Scientist: The target is the gntR-type HTH domain of YihL, an uncharacterized transcriptional regulator from Escherichia coli O157:H7.

Target sequence: QSTVENAKEKLDRWLKDGITTPGGKLPSERELGELLGIKRMTLRQALLNLEAESKIFRKDRKGWFVTQP

Starting minibinder: MAREEEAERARLVRRVRELIAEFRREIERGSLSGEEREEFEQKLRWYIGFLRSLASEMDASNLRRVRRRLERYIEEVRAA

Predicted starting complex, target first:
Amino acid sequence: QSTVENAKEKLDRWLKDGITTPGGKLPSERELGELLGIKRMTLRQALLNLEAESKIFRKDRKGWFVTQP
Amino acid sequence: MAREEEAERARLVRRVRELIAEFRREIERGSLSGEEREEFEQKLRWYIGFLRSLASEMDASNLRRVRRRLERYIEEVRAA
Repeated sequence: QSTVENAKEKLDRWLKDGITTPGGKLPSERELGELLGIKRMTLRQALLNLEAESKIFRKDRKGWFVTQP
Repeated sequence: MAREEEAERARLVRRVRELIAEFRREIERGSLSGEEREEFEQKLRWYIGFLRSLASEMDASNLRRVRRRLERYIEEVRAA
């Protein structure tokens, strides 16, 4: 329903497509916003929600990465 | 007006598909180190996934941004 939920669904679908390598780096938040058409603040919350689900994780100063199964 | 926007969107999707194929060819042709190659291959996978799972939901403005990003990556591979 929310804009954040829509963003999370887009990210989740993109991740589930199996095209990102487990453990692989995601685009920067700026690039993800451009790639997915999502405003920065909305994207940030969606990423935090995916992190809470252990689907991605953040490395300090390195960005976001796909969790290995 | 919506029809013109949809026609432009369709042209952009086709162009993005072409650019993804060109990006792949440039990665394969280049003399990249193992680490450089893997980094560009990861970027290629980002855009293959975008085209496969999300492009049908994007407007022309978003697709133009994607096109510009792919063009830039292709130039980066060529310069490496």

All structures and outcomes here are computational predictions, not measurements.

Would M58N+N62S strengthen the binder's grip? Its loop residue M58 rests against target K10 and L36, while N62 in helix 3 hydrogen-bonds to the backbone of target E34.

Colleague: Yes, predicted binding strengthens, and this becomes the running best. S62 keeps that bond, and N58 forms one to the backbone of target L35. A short amide may suit this helix end, though either mutation could be responsible.

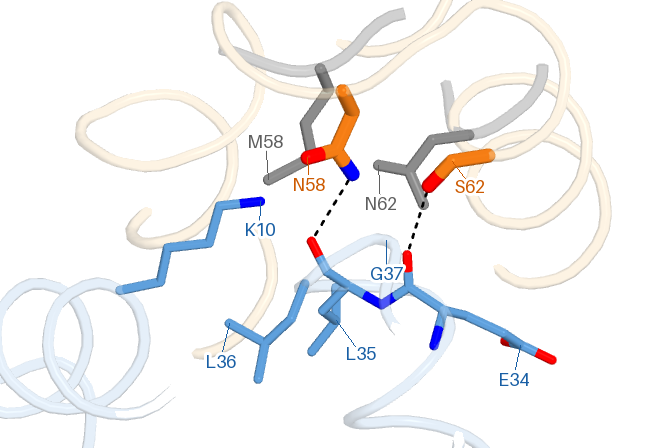
M58N+N62S beside target K10, E34, L35 and L36, with old side chains gray, new ones orange and target residues blue. The close-ups each come from a single predicted structure, whose polar contacts are dashed; the text goes by what most predictions agree on, which may be fewer bonds.

Scientist: Suppose helix 2 carries E38A+S53G. Is the binder poorer? E38 has no stable target contact, and S53 grazes target R13, W14 and D17.

Colleague: Yes, it is predicted to be poorer. Neither new residue holds a contact, and binder W46 loses its hydrogen bond to the target's K25 backbone. Glycine may loosen the helix.

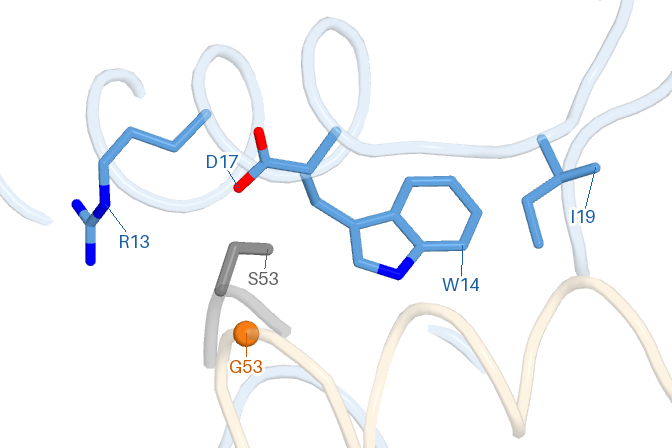
S53G near target R13, W14 and D17.

Scientist: Does G49I+N58M compromise binding relative to the running best? G49 in helix 2 brushes target W14 and I19, and N58 bonds to target L35.

Colleague: Yes, severely, in the prediction. I49 presses against W14 and I19, while M58 trades the hydrogen bond for contact with target L36. Binder W46 and Y47 also lose hydrogen bonds, suggesting that added bulk displaces the helix.

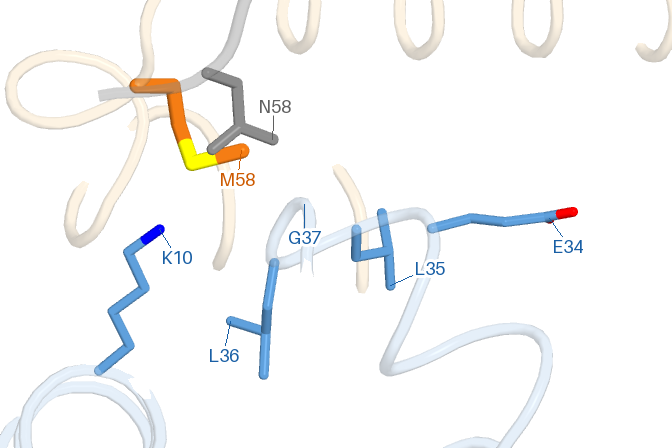
N58M near target K10, L35 and L36.

Scientist: Does Q42G+N58Q leave binding unchanged? Q42 in helix 2 skims target I19, T21 and K25, and N58 has its backbone partner in target L35.

Colleague: No, predicted binding drops sharply. Q58 keeps the bond, but G42 has no lasting contact, and binder W46, Y47 and S62 lose hydrogen bonds. The longer amide or the flexible glycine could be shifting the fit.

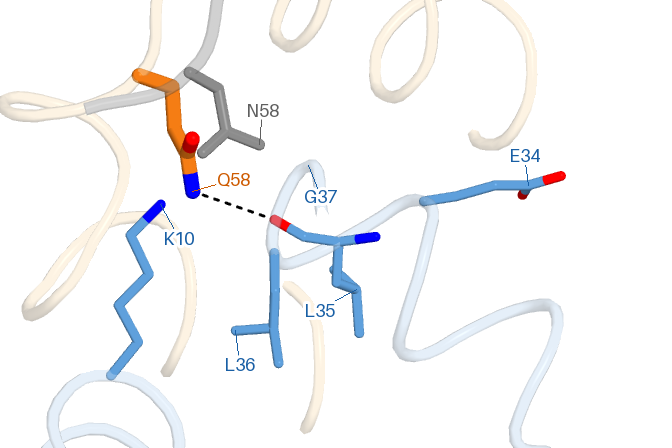
N58Q near target K10, E34 and L35.

Scientist: Would S53T+L54V in helix 2 tighten the grip? S53 lightly touches target R13, W14 and D17, while L54 nestles among target K10, W14, L35 and L36.

Colleague: Yes, the modelled grip tightens, and both mutations carry forward. T53 rests on target D17, V54 meets K10 and R13, and binder N58 gains a hydrogen bond to K10. A smaller residue at 54 may let its neighbours settle closer.

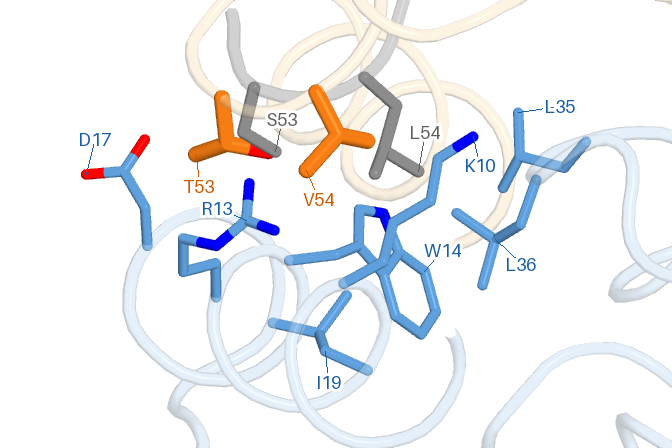
S53T+L54V among target K10, R13, W14 and D17.

Scientist: With G49L+S62Y, does the binder become poorer? G49 grazes target W14, D17 and G18, and S62 now only brushes target E34 and G37.

Colleague: Yes, much poorer by prediction. L49 contacts target W14, D17 and I19, and Y62 covers target G33, E34 and G37. However, binder W46 loses its hold on W14 and its bond to target K25, so the larger side chains may wedge it away.

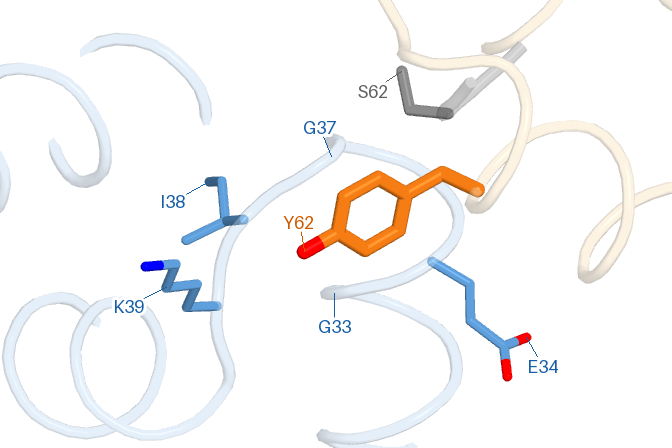
S62Y beside target G33, E34 and G37.

Scientist: Does R29E+R45G compromise binding? R29 in helix 1 has no regular target partner, and R45 in helix 2 just reaches target G18.

Colleague: Yes, computed binding suffers. E29 stays unengaged, G45 skims target G18 and I19, and binder T53 and V54 lose contact with target D17 and K10, respectively. The mutated residues' own contacts don't explain this.

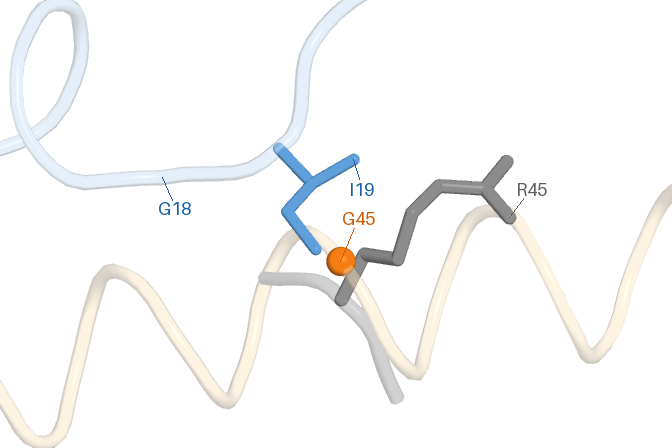
R45G near target G18 and I19.

Scientist: Does R45G+V54T+R65K leave binding unchanged? R45 grazes target G18, V54 leans on target K10 and R13, and R65 in helix 3 has no persistent contact.

Colleague: No, predicted binding rises slightly, making this the running best. G45 brushes target D17 and G18, T54 keeps K10, and K65 reaches target E34. Binder T53 also gains target W14. Since R45G appeared in the previous, weaker design, its companions may supply the benefit, but neither is isolated.

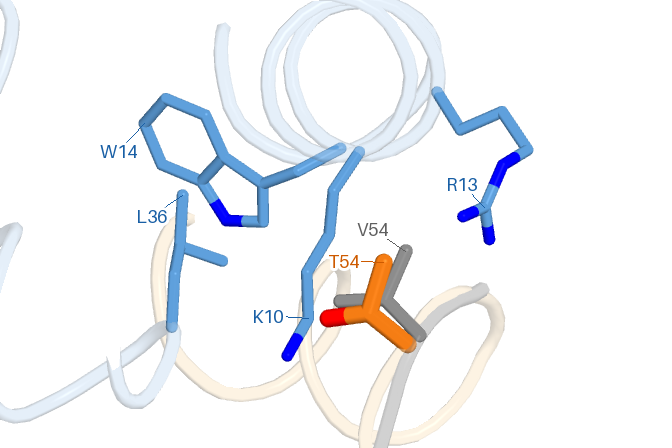
V54T near target K10, R13, W14 and L36.

Scientist: Would V66M+R69N in helix 3 strengthen the grip? V66 sits against target L35, while R69 lies along target E31 and forms a salt bridge with E34.

Colleague: No, the predicted grip weakens greatly. Both new residues merely graze L35. Short, neutral asparagine cannot replace arginine's charge beside these glutamates, which probably contributes.

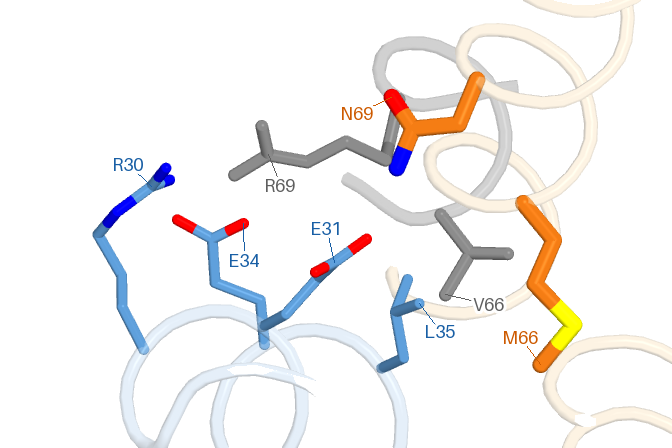
V66M+R69N facing target E31, E34 and L35.

Scientist: Suppose T53S+A60P is present. Is this a poorer binder? T53 contacts target R13, W14 and D17, while A60 in helix 3 has no firm contact.

Colleague: No, it is predicted to be about as good, and the running best stands. S53 retains D17, and P60 stays off the target. Serine's small hydroxyl side chain seems adequate here.

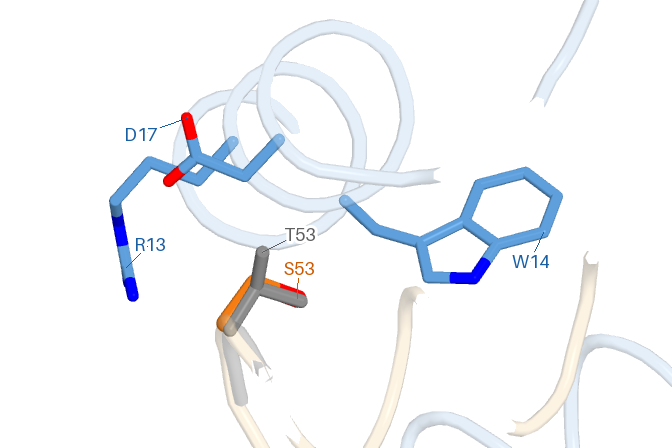
T53S beside target R13, W14 and D17.

Scientist: Does T54W+N58L+S62N compromise binding? T54 touches target K10, N58 hydrogen-bonds to K10 and the L35 backbone, and S62 skims target E34 and G37.

Colleague: Yes, modelled binding is far weaker. On the target, W54 spreads over K10, L11, W14 and L36, L58 meets L36, and N62 remains peripheral. The extra hydrophobic contact apparently cannot repay the loss of N58's hydrogen bonds, and tryptophan may crowd the site.

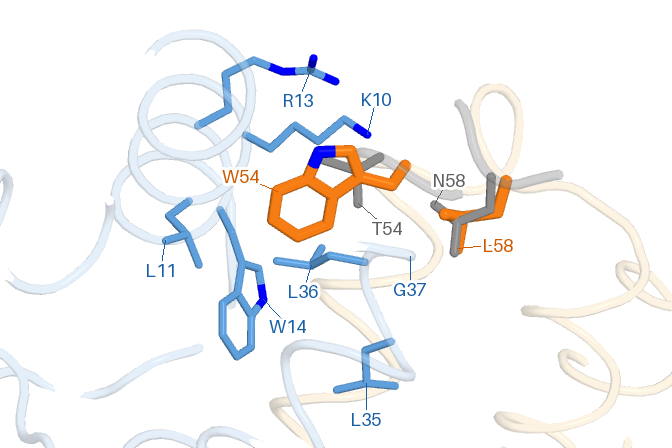
T54W+N58L among target K10, L11, W14 and L36.

Scientist: Is binding unchanged with R52H+E57Y in helix 2? R52 brushes target D17, while E57 rests on target K10 and forms a salt bridge with R13.

Colleague: No, it is predicted to fall steeply. H52 has no stable contact, Y57 only grazes K10, and binder N58 loses its bond to K10. Removing the negative charge opposite R13 is a plausible cause.

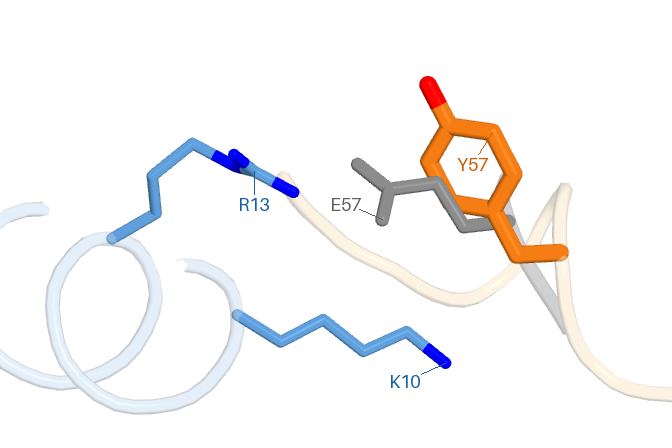
E57Y near target K10 and R13.

Scientist: Would Q42Y+E57Q improve the grip? Q42 just reaches target K25, and E57 pairs with target R13 while touching K10.

Colleague: No, the computed grip is much weaker. Y42 lies against target T21 and K25 and bonds to the K25 backbone, while binder W46 loses that bond. Q57 keeps K10 but offers R13 only a hydrogen bond. Competition with W46 and the lost charge could both matter.

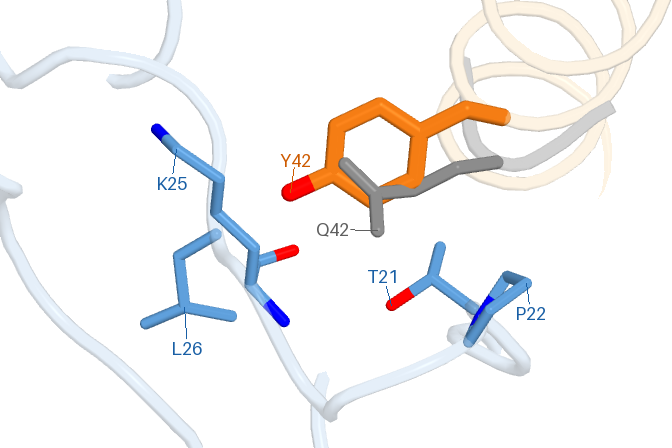
Q42Y beside target T21, K25 and L26.

Scientist: Suppose helix 2 has G45T+F50I. Does it bind more poorly? G45 skims target D17 and G18, and F50 presses on target L35.

Colleague: Yes, far more poorly in the prediction. T45 contacts target I19 and bonds to its backbone, and I50 keeps L35. Binder K65 and Y73 lose packing against target E34 and E31, respectively, hinting at a shift, though the contacts hardly explain so large a drop.

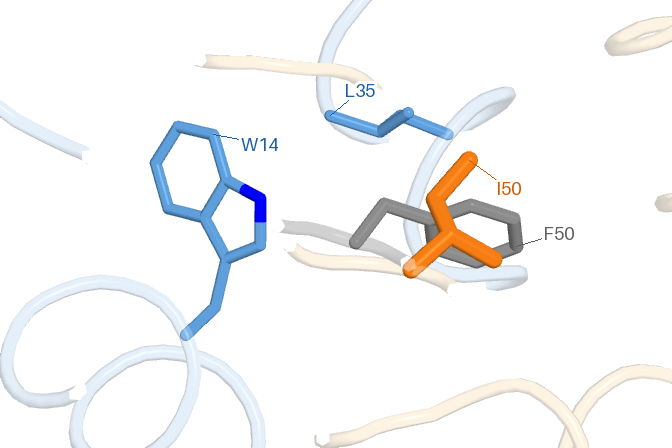
F50I near target W14 and L35.

Scientist: Does F50L+E57Q+N58V compromise binding? On the target, F50 meets L35, E57 engages K10 and R13, and N58 bonds to K10 and L35.

Colleague: Yes, the predicted loss is large. L50 keeps L35, Q57 makes a backbone hydrogen bond with K10, and V58 grazes target L36. Losing both the salt bridge and N58's hydrogen bonds probably hurts.

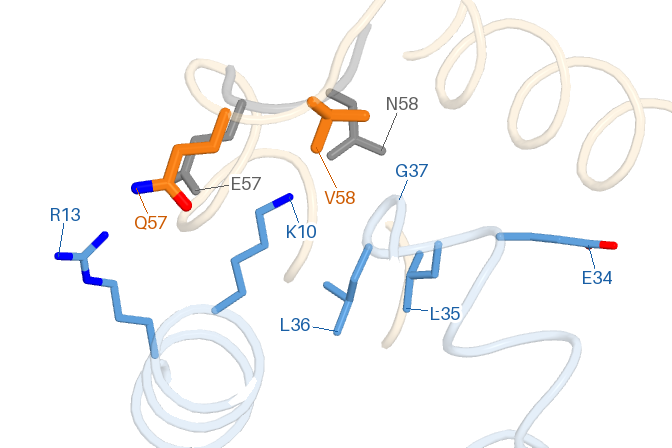
E57Q+N58V near target K10, R13, L35 and L36.

Scientist: Does G49Q+T54M leave binding where it is? G49 brushes target W14, D17 and G18, and T54 rests on target K10.

Colleague: No, predicted binding falls a long way. Q49 contacts W14 and G18 and bonds to the W14 backbone, while M54 meets target R13, W14 and L36. Binder W46 and Y47 lose hydrogen bonds to target W14 and E31, respectively, again suggesting crowding.

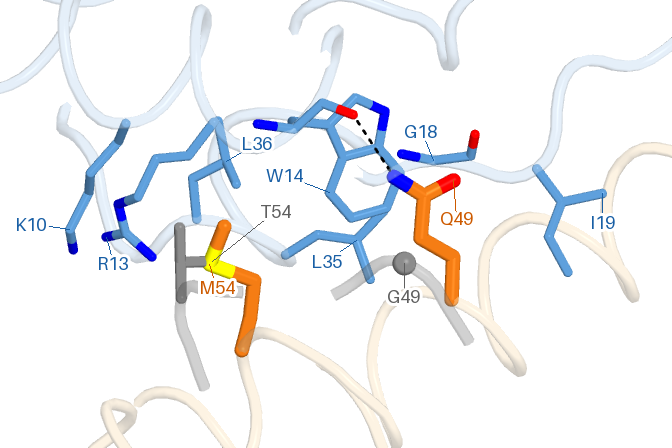
G49Q+T54M among target R13, W14, G18 and L36.

Scientist: Which design is best overall?

Colleague: The one carrying R45G+S53T+L54T+M58N+N62S+R65K. It is predicted to bind far better than the start, with a confidently modelled interface.

Final sequence: MAREEEAERARLVRRVRELIAEFRREIERGSLSGEEREEFEQKLGWYIGFLRTTASENDASSLRKVRRRLERYIEEVRAA

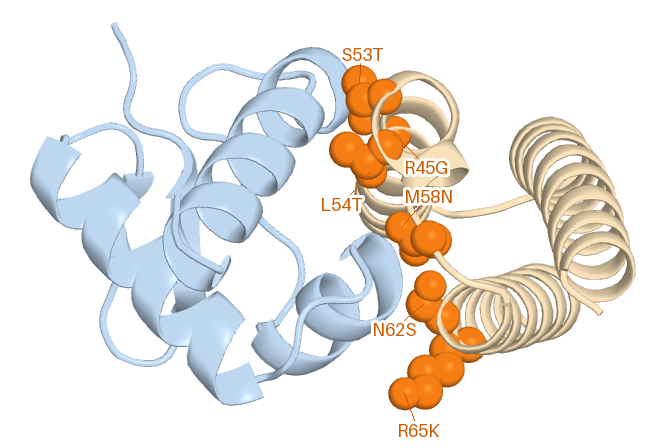
The final complex, with the target pale blue, the binder pale orange and side chains that differ from the start as orange spheres.

Scientist: What does this target want from a binder?

Colleague: The predictions favor an aromatic and hydrophobic centre: binder W46 against target W14, L26 and P27, F50 and V66 against target L35, and Y47 and Y73 hydrogen-bonding to target E31. Around it they favor complementary charges, with E57 opposite target R13, and K65 and R69 beside target E34.

They also favor compact binder residues: glycine at 49, threonine or serine at 53, threonine or valine at 54, and a hydrogen-bonding asparagine at 58. Because the mutations come in groups, these preferences are inferences. They argue against bulk at 49 or 54, removing charge at 57 or 69, and gaining contacts at the expense of W46.